# Editing a minibinder against a DUF1493 family protein

The target is a DUF1493 family protein from Cyanobacterium aponinum: MSYSDVEMKVKEIVSQVTGYDVSELSLKNDLYLDLGVDGDDAVELLEQFSQEFQIDMSDFKFEKYFGCEAGFTPFTFITTIFFSSTNKFKSLTIEKLINIAQQQKWSD

The starting binder is a 90-residue miniprotein: QSPIDLLIYLKPFFPYYIYPMEYYIMQLMSSRIALRLRKKGFKAKVETEGEYIHVYVSKGNEVLFDEYIKNLEDLKKAVEKLEKIEEAAQ

The predicted pose of the binder on its target:
Amino acid sequence: MSYSDVEMKVKEIVSQVTGYDVSELSLKNDLYLDLGVDGDDAVELLEQFSQEFQIDMSDFKFEKYFGCEAGFTPFTFITTIFFSSTNKFKSLTIEKLINIAQQQKWSD
Amino acid sequence: QSPIDLLIYLKPFFPYYIYPMEYYIMQLMSSRIALRLRKKGFKAKVETEGEYIHVYVSKGNEVLFDEYIKNLEDLKKAVEKLEKIEEAAQ
Repeated sequence: MSYSDVEMKVKEIVSQVTGYDVSELSLKNDLYLDLGVDGDDAVELLEQFSQEFQIDMSDFKFEKYFGCEAGFTPFTFITTIFFSSTNKFKSLTIEKLINIAQQQKWSD
Repeated sequence: QSPIDLLIYLKPFFPYYIYPMEYYIMQLMSSRIALRLRKKGFKAKVETEGEYIHVYVSKGNEVLFDEYIKNLEDLKKAVEKLEKIEEAAQ
């Protein structure tokens, strides 16, 4: 697939999961911090993404990119934030998804 | 009783850890609430503007929320208002 075809398809998947129009999405948008993707939404997005592009996800670790979960007790939320911030979450941008789709293998 | 209340309470006891995280928490929680609202048919946008987070929510032509979040205290108030908007849509 060409780069422009991959970019459009990645943005379509992100648009479907986040409710943003494709025209509102930028290559620099971080799925977690900018678009609010976490929990079940992140699982859904990455399943569609991996299936669409037939990606080897064997190196993927959810906790590197998505650390905070909504709906837990205040104590659990705070301890998760503290532990997550000390490990620094990796950025997962639309551009990174495009690059991974072209490689067909997850890489940090 | 919210996770934000605990953070505000802890802030004077753990300033070394919580002050550096304050913007991160504001951005993260705002983006997550905005996503939930978008799934319920609202137009919801979160934009970083220097040290502030701008949150905008509308439905049709009606603006329901348009405020800047500057700290955890502002975030607490914003979350409370936005959750009421979300509940009203159910």

The site has a hydrophobic part, including the target's Pro74, Phe77, Ile78, Ile81 and Phe82, which meets the binder's first two helices. The second helix also runs along target residues Tyr32 to Asp41, a stretch rich in aspartates, and reaches the target's Thr18 to Tyr20.

All structures and binding effects here are model predictions, so experiments might show something different. Each trial makes an edit to the working design, the best binder so far, and is compared with it.

## Trial 1: p.Ser31His

The binder bearing p.Ser31His is predicted to engage the target far less tightly than the working design does. Binder Ser31, in the second helix, hydrogen-bonds to the backbone of target Leu33. With histidine, the complex cannot be modelled reliably. A rigid ring may fit poorly so close to the target's main chain.

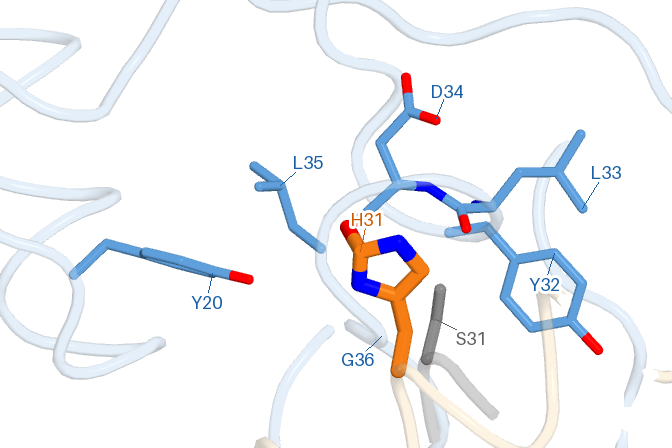
Binder edit p.Ser31His near target Leu33 and Asp34, with the old side chain gray, the new one orange and target residues blue. The close-ups each come from a single predicted structure, whose polar contacts are dashed; the text counts only contacts that most of the models share.

## Trial 2: p.Leu35Lys

Carrying p.Leu35Lys, the design is expected to be a much weaker binder. Binder Leu35, a turn further along the helix, rests against target Thr18 and Gly36. Lysine leaves the binder's placement uncertain, perhaps because its charge is costly to shield from water there.

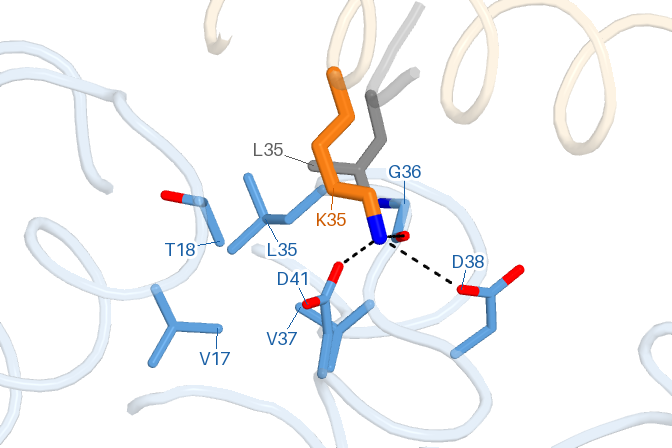
Binder edit p.Leu35Lys near target Thr18, Gly36 and Asp41.

## Trial 3: p.Arg32Lys

In the prediction, p.Arg32Lys seems not to matter for binding. Binder Arg32 forms a salt bridge with target Asp38, and lysine preserves it, while binder Tyr24 picks up target Ser85. Either long, positive side chain apparently serves. The working design keeps arginine.

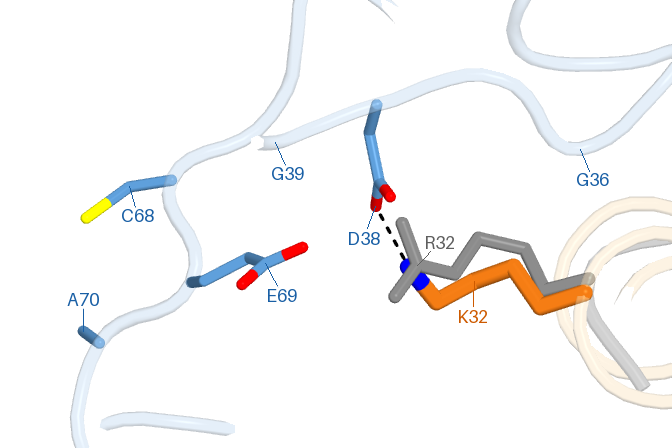
Binder edit p.Arg32Lys near target Asp38 and Glu69.

## Trial 4: p.Leu35Arg

With p.Leu35Arg, the binder is predicted to hold the target far less tightly. Leucine's contacts with target Thr18 and Gly36 give way to a complex too uncertain to interpret. As with lysine, the nearby aspartates do not appear to make a positive charge welcome.

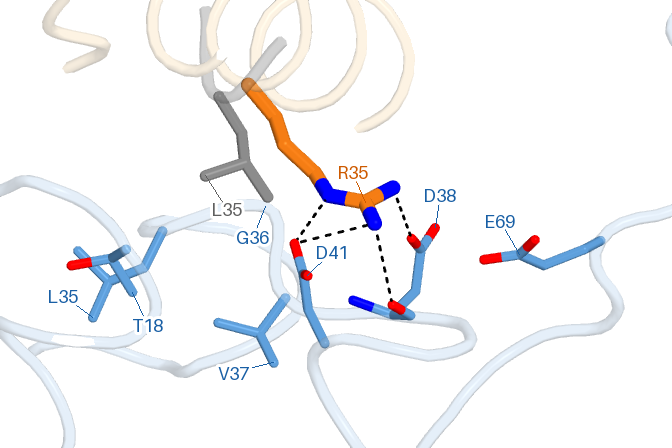
Binder edit p.Leu35Arg near target Thr18, Gly36 and Asp41.

## Trial 5: p.Leu35His

Carrying p.Leu35His, the design is probably a weaker binder, as modelled. Histidine retains the contacts with target Thr18 and Gly36 and adds a hydrogen bond to Asp41. Elsewhere, binder Pro3 gains target Phe72 and binder Met21 loses target Ser85. The new bond may not repay the cost of taking a polar ring out of water.

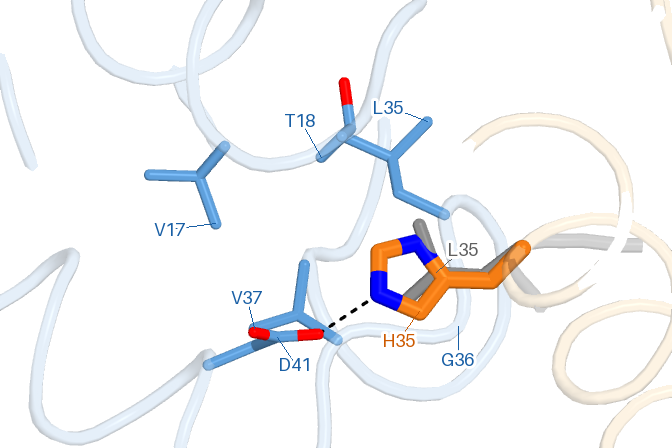
Binder edit p.Leu35His near target Thr18, Gly36 and Asp41.

## Trial 6: p.Leu35Asn

The edit p.Leu35Asn seems to hurt predicted binding. Asparagine still touches target Gly36 and hydrogen-bonds to its backbone and to Asp41, but loses Thr18. Leucine's nonpolar surface appears to be worth more than these polar links.

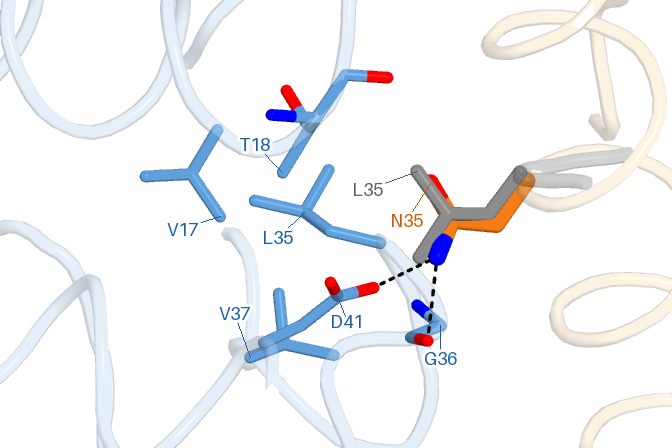
Binder edit p.Leu35Asn near target Thr18, Gly36 and Asp41.

## Trial 7: p.Ile18Arg

The binder bearing p.Ile18Arg is predicted to engage the target less tightly. Binder Ile18, early in the second helix, lies against target Phe82, whereas arginine meets Ser85 instead. Giving up a hydrophobic contact with the aromatic ring is the likely cost.

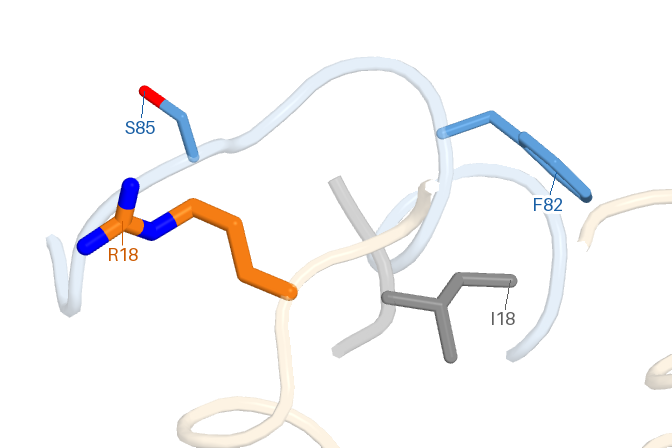
Binder edit p.Ile18Arg near target Phe82 and Ser85.

## Trial 8: p.Ile18Leu

Carrying p.Ile18Leu, the design is expected to bind about as well as the working design. Leucine keeps the contact with target Phe82, suggesting that hydrophobic character matters more here than where the side chain branches. Isoleucine stays.

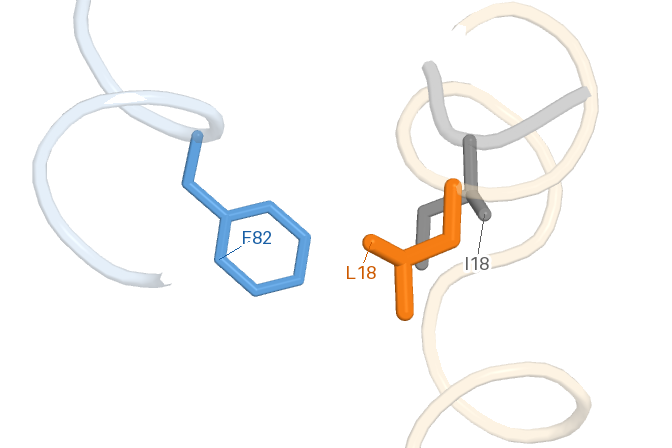
Binder edit p.Ile18Leu beside target Phe82.

## Trial 9: p.Gln27Asn

In the model, p.Gln27Asn seems to hurt binding. Binder Gln27, midway along the second helix, touches target Leu33 and hydrogen-bonds to Asp34. Asparagine does the same, and binder Arg32 gains target Gly36, so the contacts do not explain the decline.

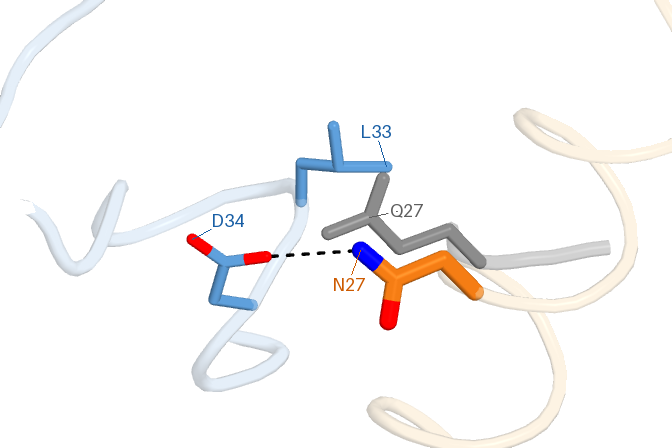
Binder edit p.Gln27Asn beside target Leu33 and Asp34.

## Trial 10: p.Ser31Asn

The binder bearing p.Ser31Asn is predicted to engage the target more tightly than the working design does. Asparagine keeps serine's hydrogen bond to the backbone of target Leu33 and also lies against Asp34. A compact, neutral amide plausibly fills space without histidine's bulk.

Next door, binder Arg32 trades its salt bridge with target Asp38 for one with Asp41 and hydrogen-bonds to the Gly36 backbone. Binder Pro3 gains target Phe72, while binder Met21 loses target Ser85. The edit joins the working design.

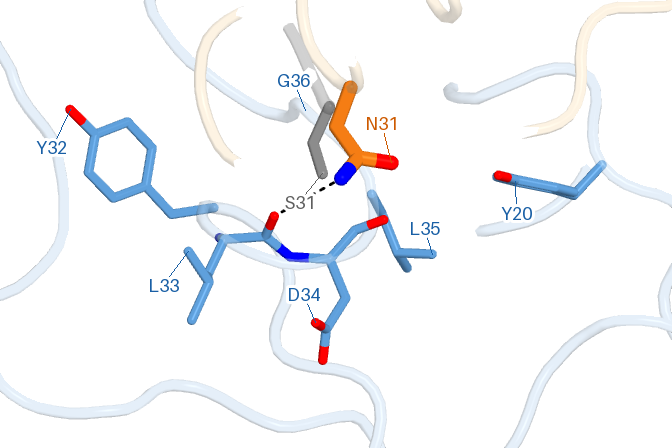
Binder edit p.Ser31Asn near target Leu33, Asp34 and Gly36.

## Trial 11: p.Arg38Lys

Carrying p.Arg38Lys, the design is expected to be a far weaker binder. Binder Arg38, late in the second helix, hydrogen-bonds to the backbone of target Thr18 and lies along Gly19 and Tyr20. Lysine yields no dependable model of the complex. Since the charge is unchanged, arginine's flat, hydrogen-bonding guanidinium group is probably what counts.

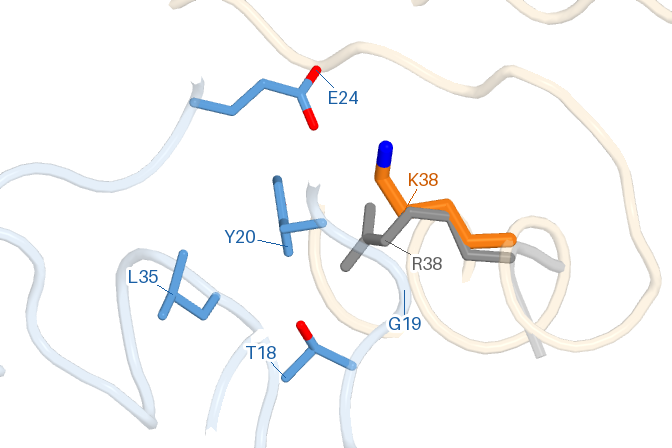
Binder edit p.Arg38Lys near target Thr18, Gly19 and Tyr20.

## Trial 12: p.Pro3Phe

The edit p.Pro3Phe seems to hurt modelled binding. Binder Pro3, at the start of the first helix, touches target Phe72 and Phe77, while phenylalanine keeps only Phe72. Target Ile81 also switches partners, from binder Ile25 to Tyr17. The larger ring may not tuck in as proline does.

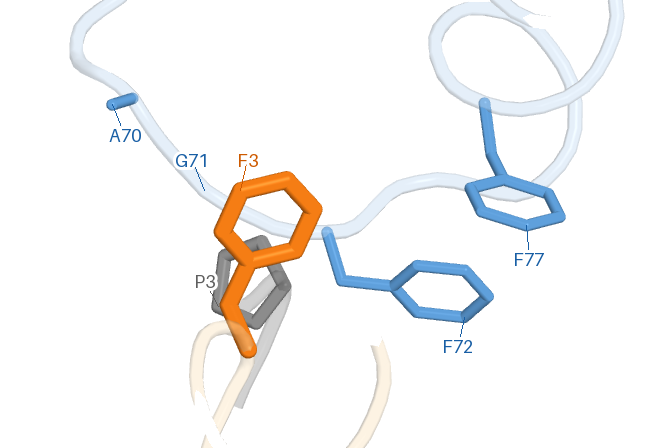
Binder edit p.Pro3Phe near target Phe72 and Phe77.

## Trial 13: p.Leu35Tyr

With p.Leu35Tyr, the binder is predicted to hold the target less tightly. Leucine now touches target Thr18, Gly36 and Val37. Tyrosine keeps these and both touches and hydrogen-bonds to Asp41, while binder Met21 regains target Ser85. However, binder Arg32 loses its salt bridges to target Asp41 and Glu69, and binder Lys39 loses its own to Asp41. The hydroxyl may compete with them for the aspartate.

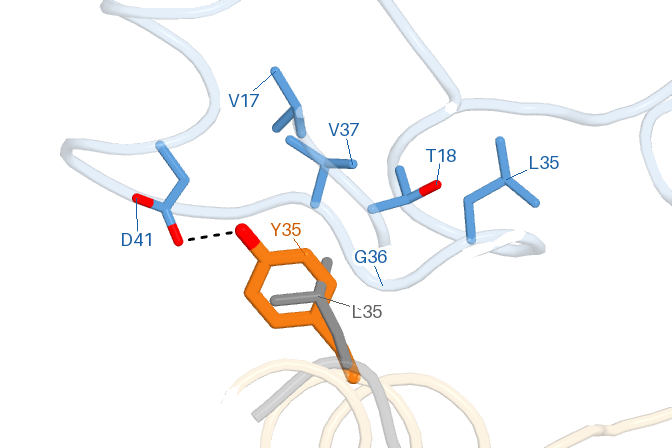
Binder edit p.Leu35Tyr near target Thr18, Val37 and Asp41.

## Trial 14: p.Leu35Phe

Carrying p.Leu35Phe, the design is probably a stronger binder, according to the prediction. Phenylalanine retains target Thr18, Gly36 and Val37 and extends to Val17 and Asp41. Lacking tyrosine's hydroxyl, it leaves binder Arg32's salt bridges intact. Together, the variants suggest that this spot rewards a broad, wholly nonpolar side chain.

Farther away, binder Met21 gains target Asn87, and binder Tyr24 touches target Lys88 and hydrogen-bonds to the Phe89 backbone. Binder Pro3, Tyr17 and Arg38 lose contact with target Phe72, Phe82 and Gly19, respectively. The working design now carries both p.Ser31Asn and p.Leu35Phe.

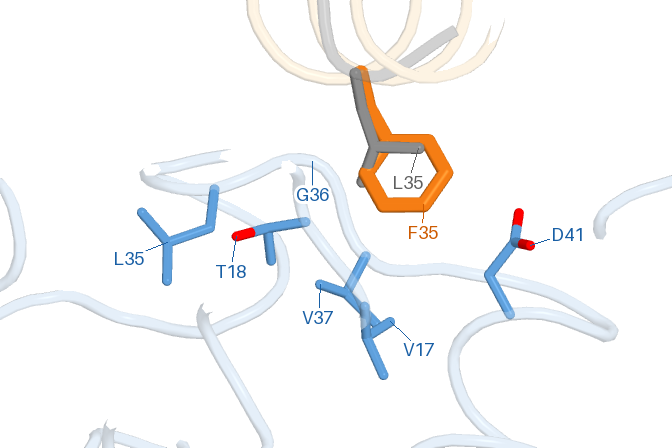
Binder edit p.Leu35Phe near target Val17, Thr18, Gly36, Val37 and Asp41.

## Trial 15: p.Gln27Lys

In the prediction, p.Gln27Lys seems to hurt binding. Lysine keeps the contact with target Leu33 and replaces glutamine's hydrogen bond to Asp34 with a salt bridge. The contacts give no clear reason for the drop, though charge pairing near water often gains little.

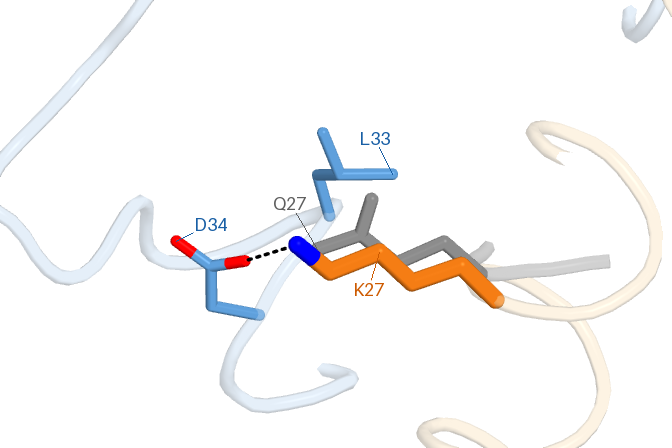
Binder edit p.Gln27Lys beside target Leu33 and Asp34.

## Trial 16: p.Asn31Glu

The binder bearing p.Asn31Glu is predicted to engage the target far less tightly. Asparagine nestles against target Leu33 and Asp34 and bonds to the Leu33 backbone. With glutamate, the binder cannot be placed with any certainty. A carboxylate cannot donate a hydrogen bond to a backbone carbonyl, and Asp34 would likely repel it.

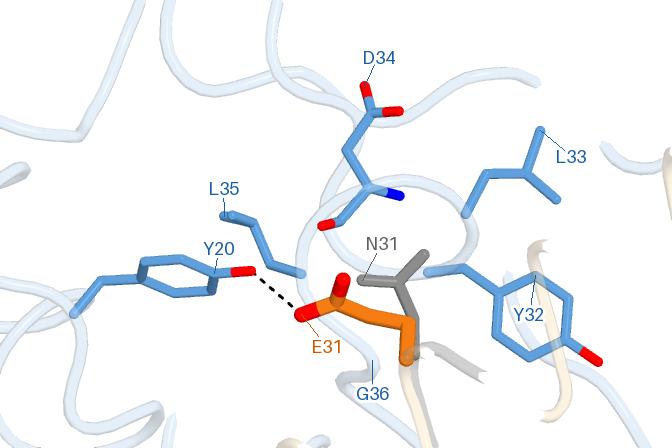
Binder edit p.Asn31Glu near target Leu33 and Asp34.

## Trial 17: p.Leu28Ala

Carrying p.Leu28Ala, the design is expected to be a much weaker binder. Binder Leu28, in the middle of the second helix, meets target Tyr32, Leu33 and Phe89, but alanine reaches only Tyr32. Binder Pro3, Leu7 and Met21 also lose target Pro74, Ile78 and Asn87, respectively, although binder Ile18 gains target Ile81. Leucine appears to be an anchor that helps seat both helices.

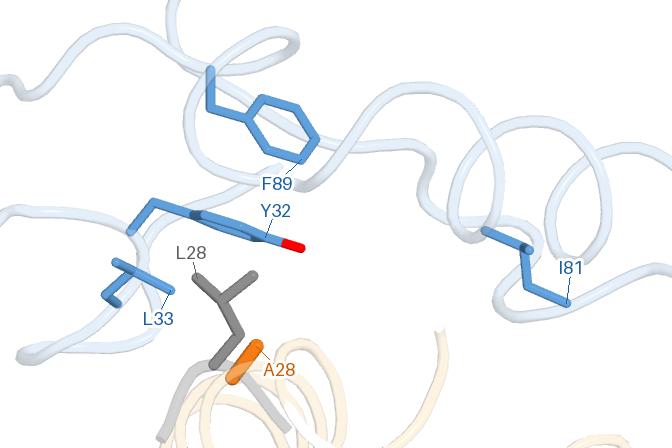
Binder edit p.Leu28Ala near target Tyr32, Leu33 and Phe89.

## Trial 18: p.Arg32Trp

The edit p.Arg32Trp seems to hurt predicted binding severely. Binder Arg32 now hydrogen-bonds to the backbone of target Gly36, touches Asp38 and forms salt bridges with Asp41 and Glu69. Tryptophan gives no trustworthy arrangement of the complex. Unlike lysine, it removes the positive charge, and its bulky ring probably suits this acidic patch poorly.

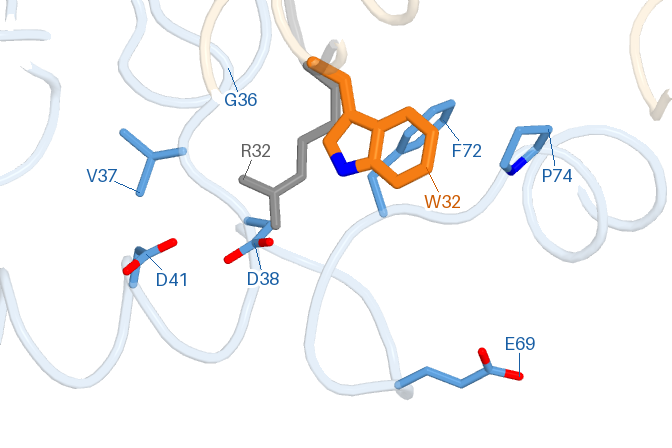
Binder edit p.Arg32Trp near target Asp38, Asp41 and Glu69.

## The final design

The best design overall carries p.Ser31Asn and p.Leu35Phe. It is predicted to bind far better than the starting binder, and its interface is modelled with confidence.

Final sequence: QSPIDLLIYLKPFFPYYIYPMEYYIMQLMSNRIAFRLRKKGFKAKVETEGEYIHVYVSKGNEVLFDEYIKNLEDLKKAVEKLEKIEEAAQ

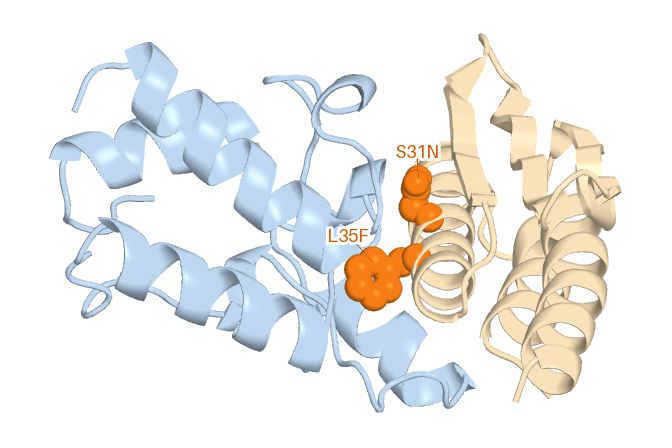
The whole final complex, with the target pale blue, the binder pale orange and the side chains that differ from the start as orange spheres.

## What this target wants from a binder

The predictions favor a second helix with hydrophobic anchors: leucine at binder position 28, against target Tyr32, Leu33 and Phe89, and phenylalanine at 35, over target Val17, Thr18, Gly36 and Val37. Isoleucine or leucine at binder position 18 covers target Phe82, and proline suits position 3 better than phenylalanine.

Among the polar positions, they favor glutamine at 27 for target Asp34 and a compact, neutral hydrogen-bond donor at 31, preferably asparagine, for the target Leu33 backbone. Binder position 32 appears to need a positive charge facing the acidic patch, with lysine matching arginine in the starting design. Position 38, beside target Thr18 and Tyr20, prefers arginine itself.

The predictions argue against shrinking binder Leu28, placing histidine or glutamate at 31, tryptophan at 32 or arginine at 18, and putting polar or charged groups at 35. A new hydrogen bond or salt bridge is no guarantee of better predicted binding on this surface.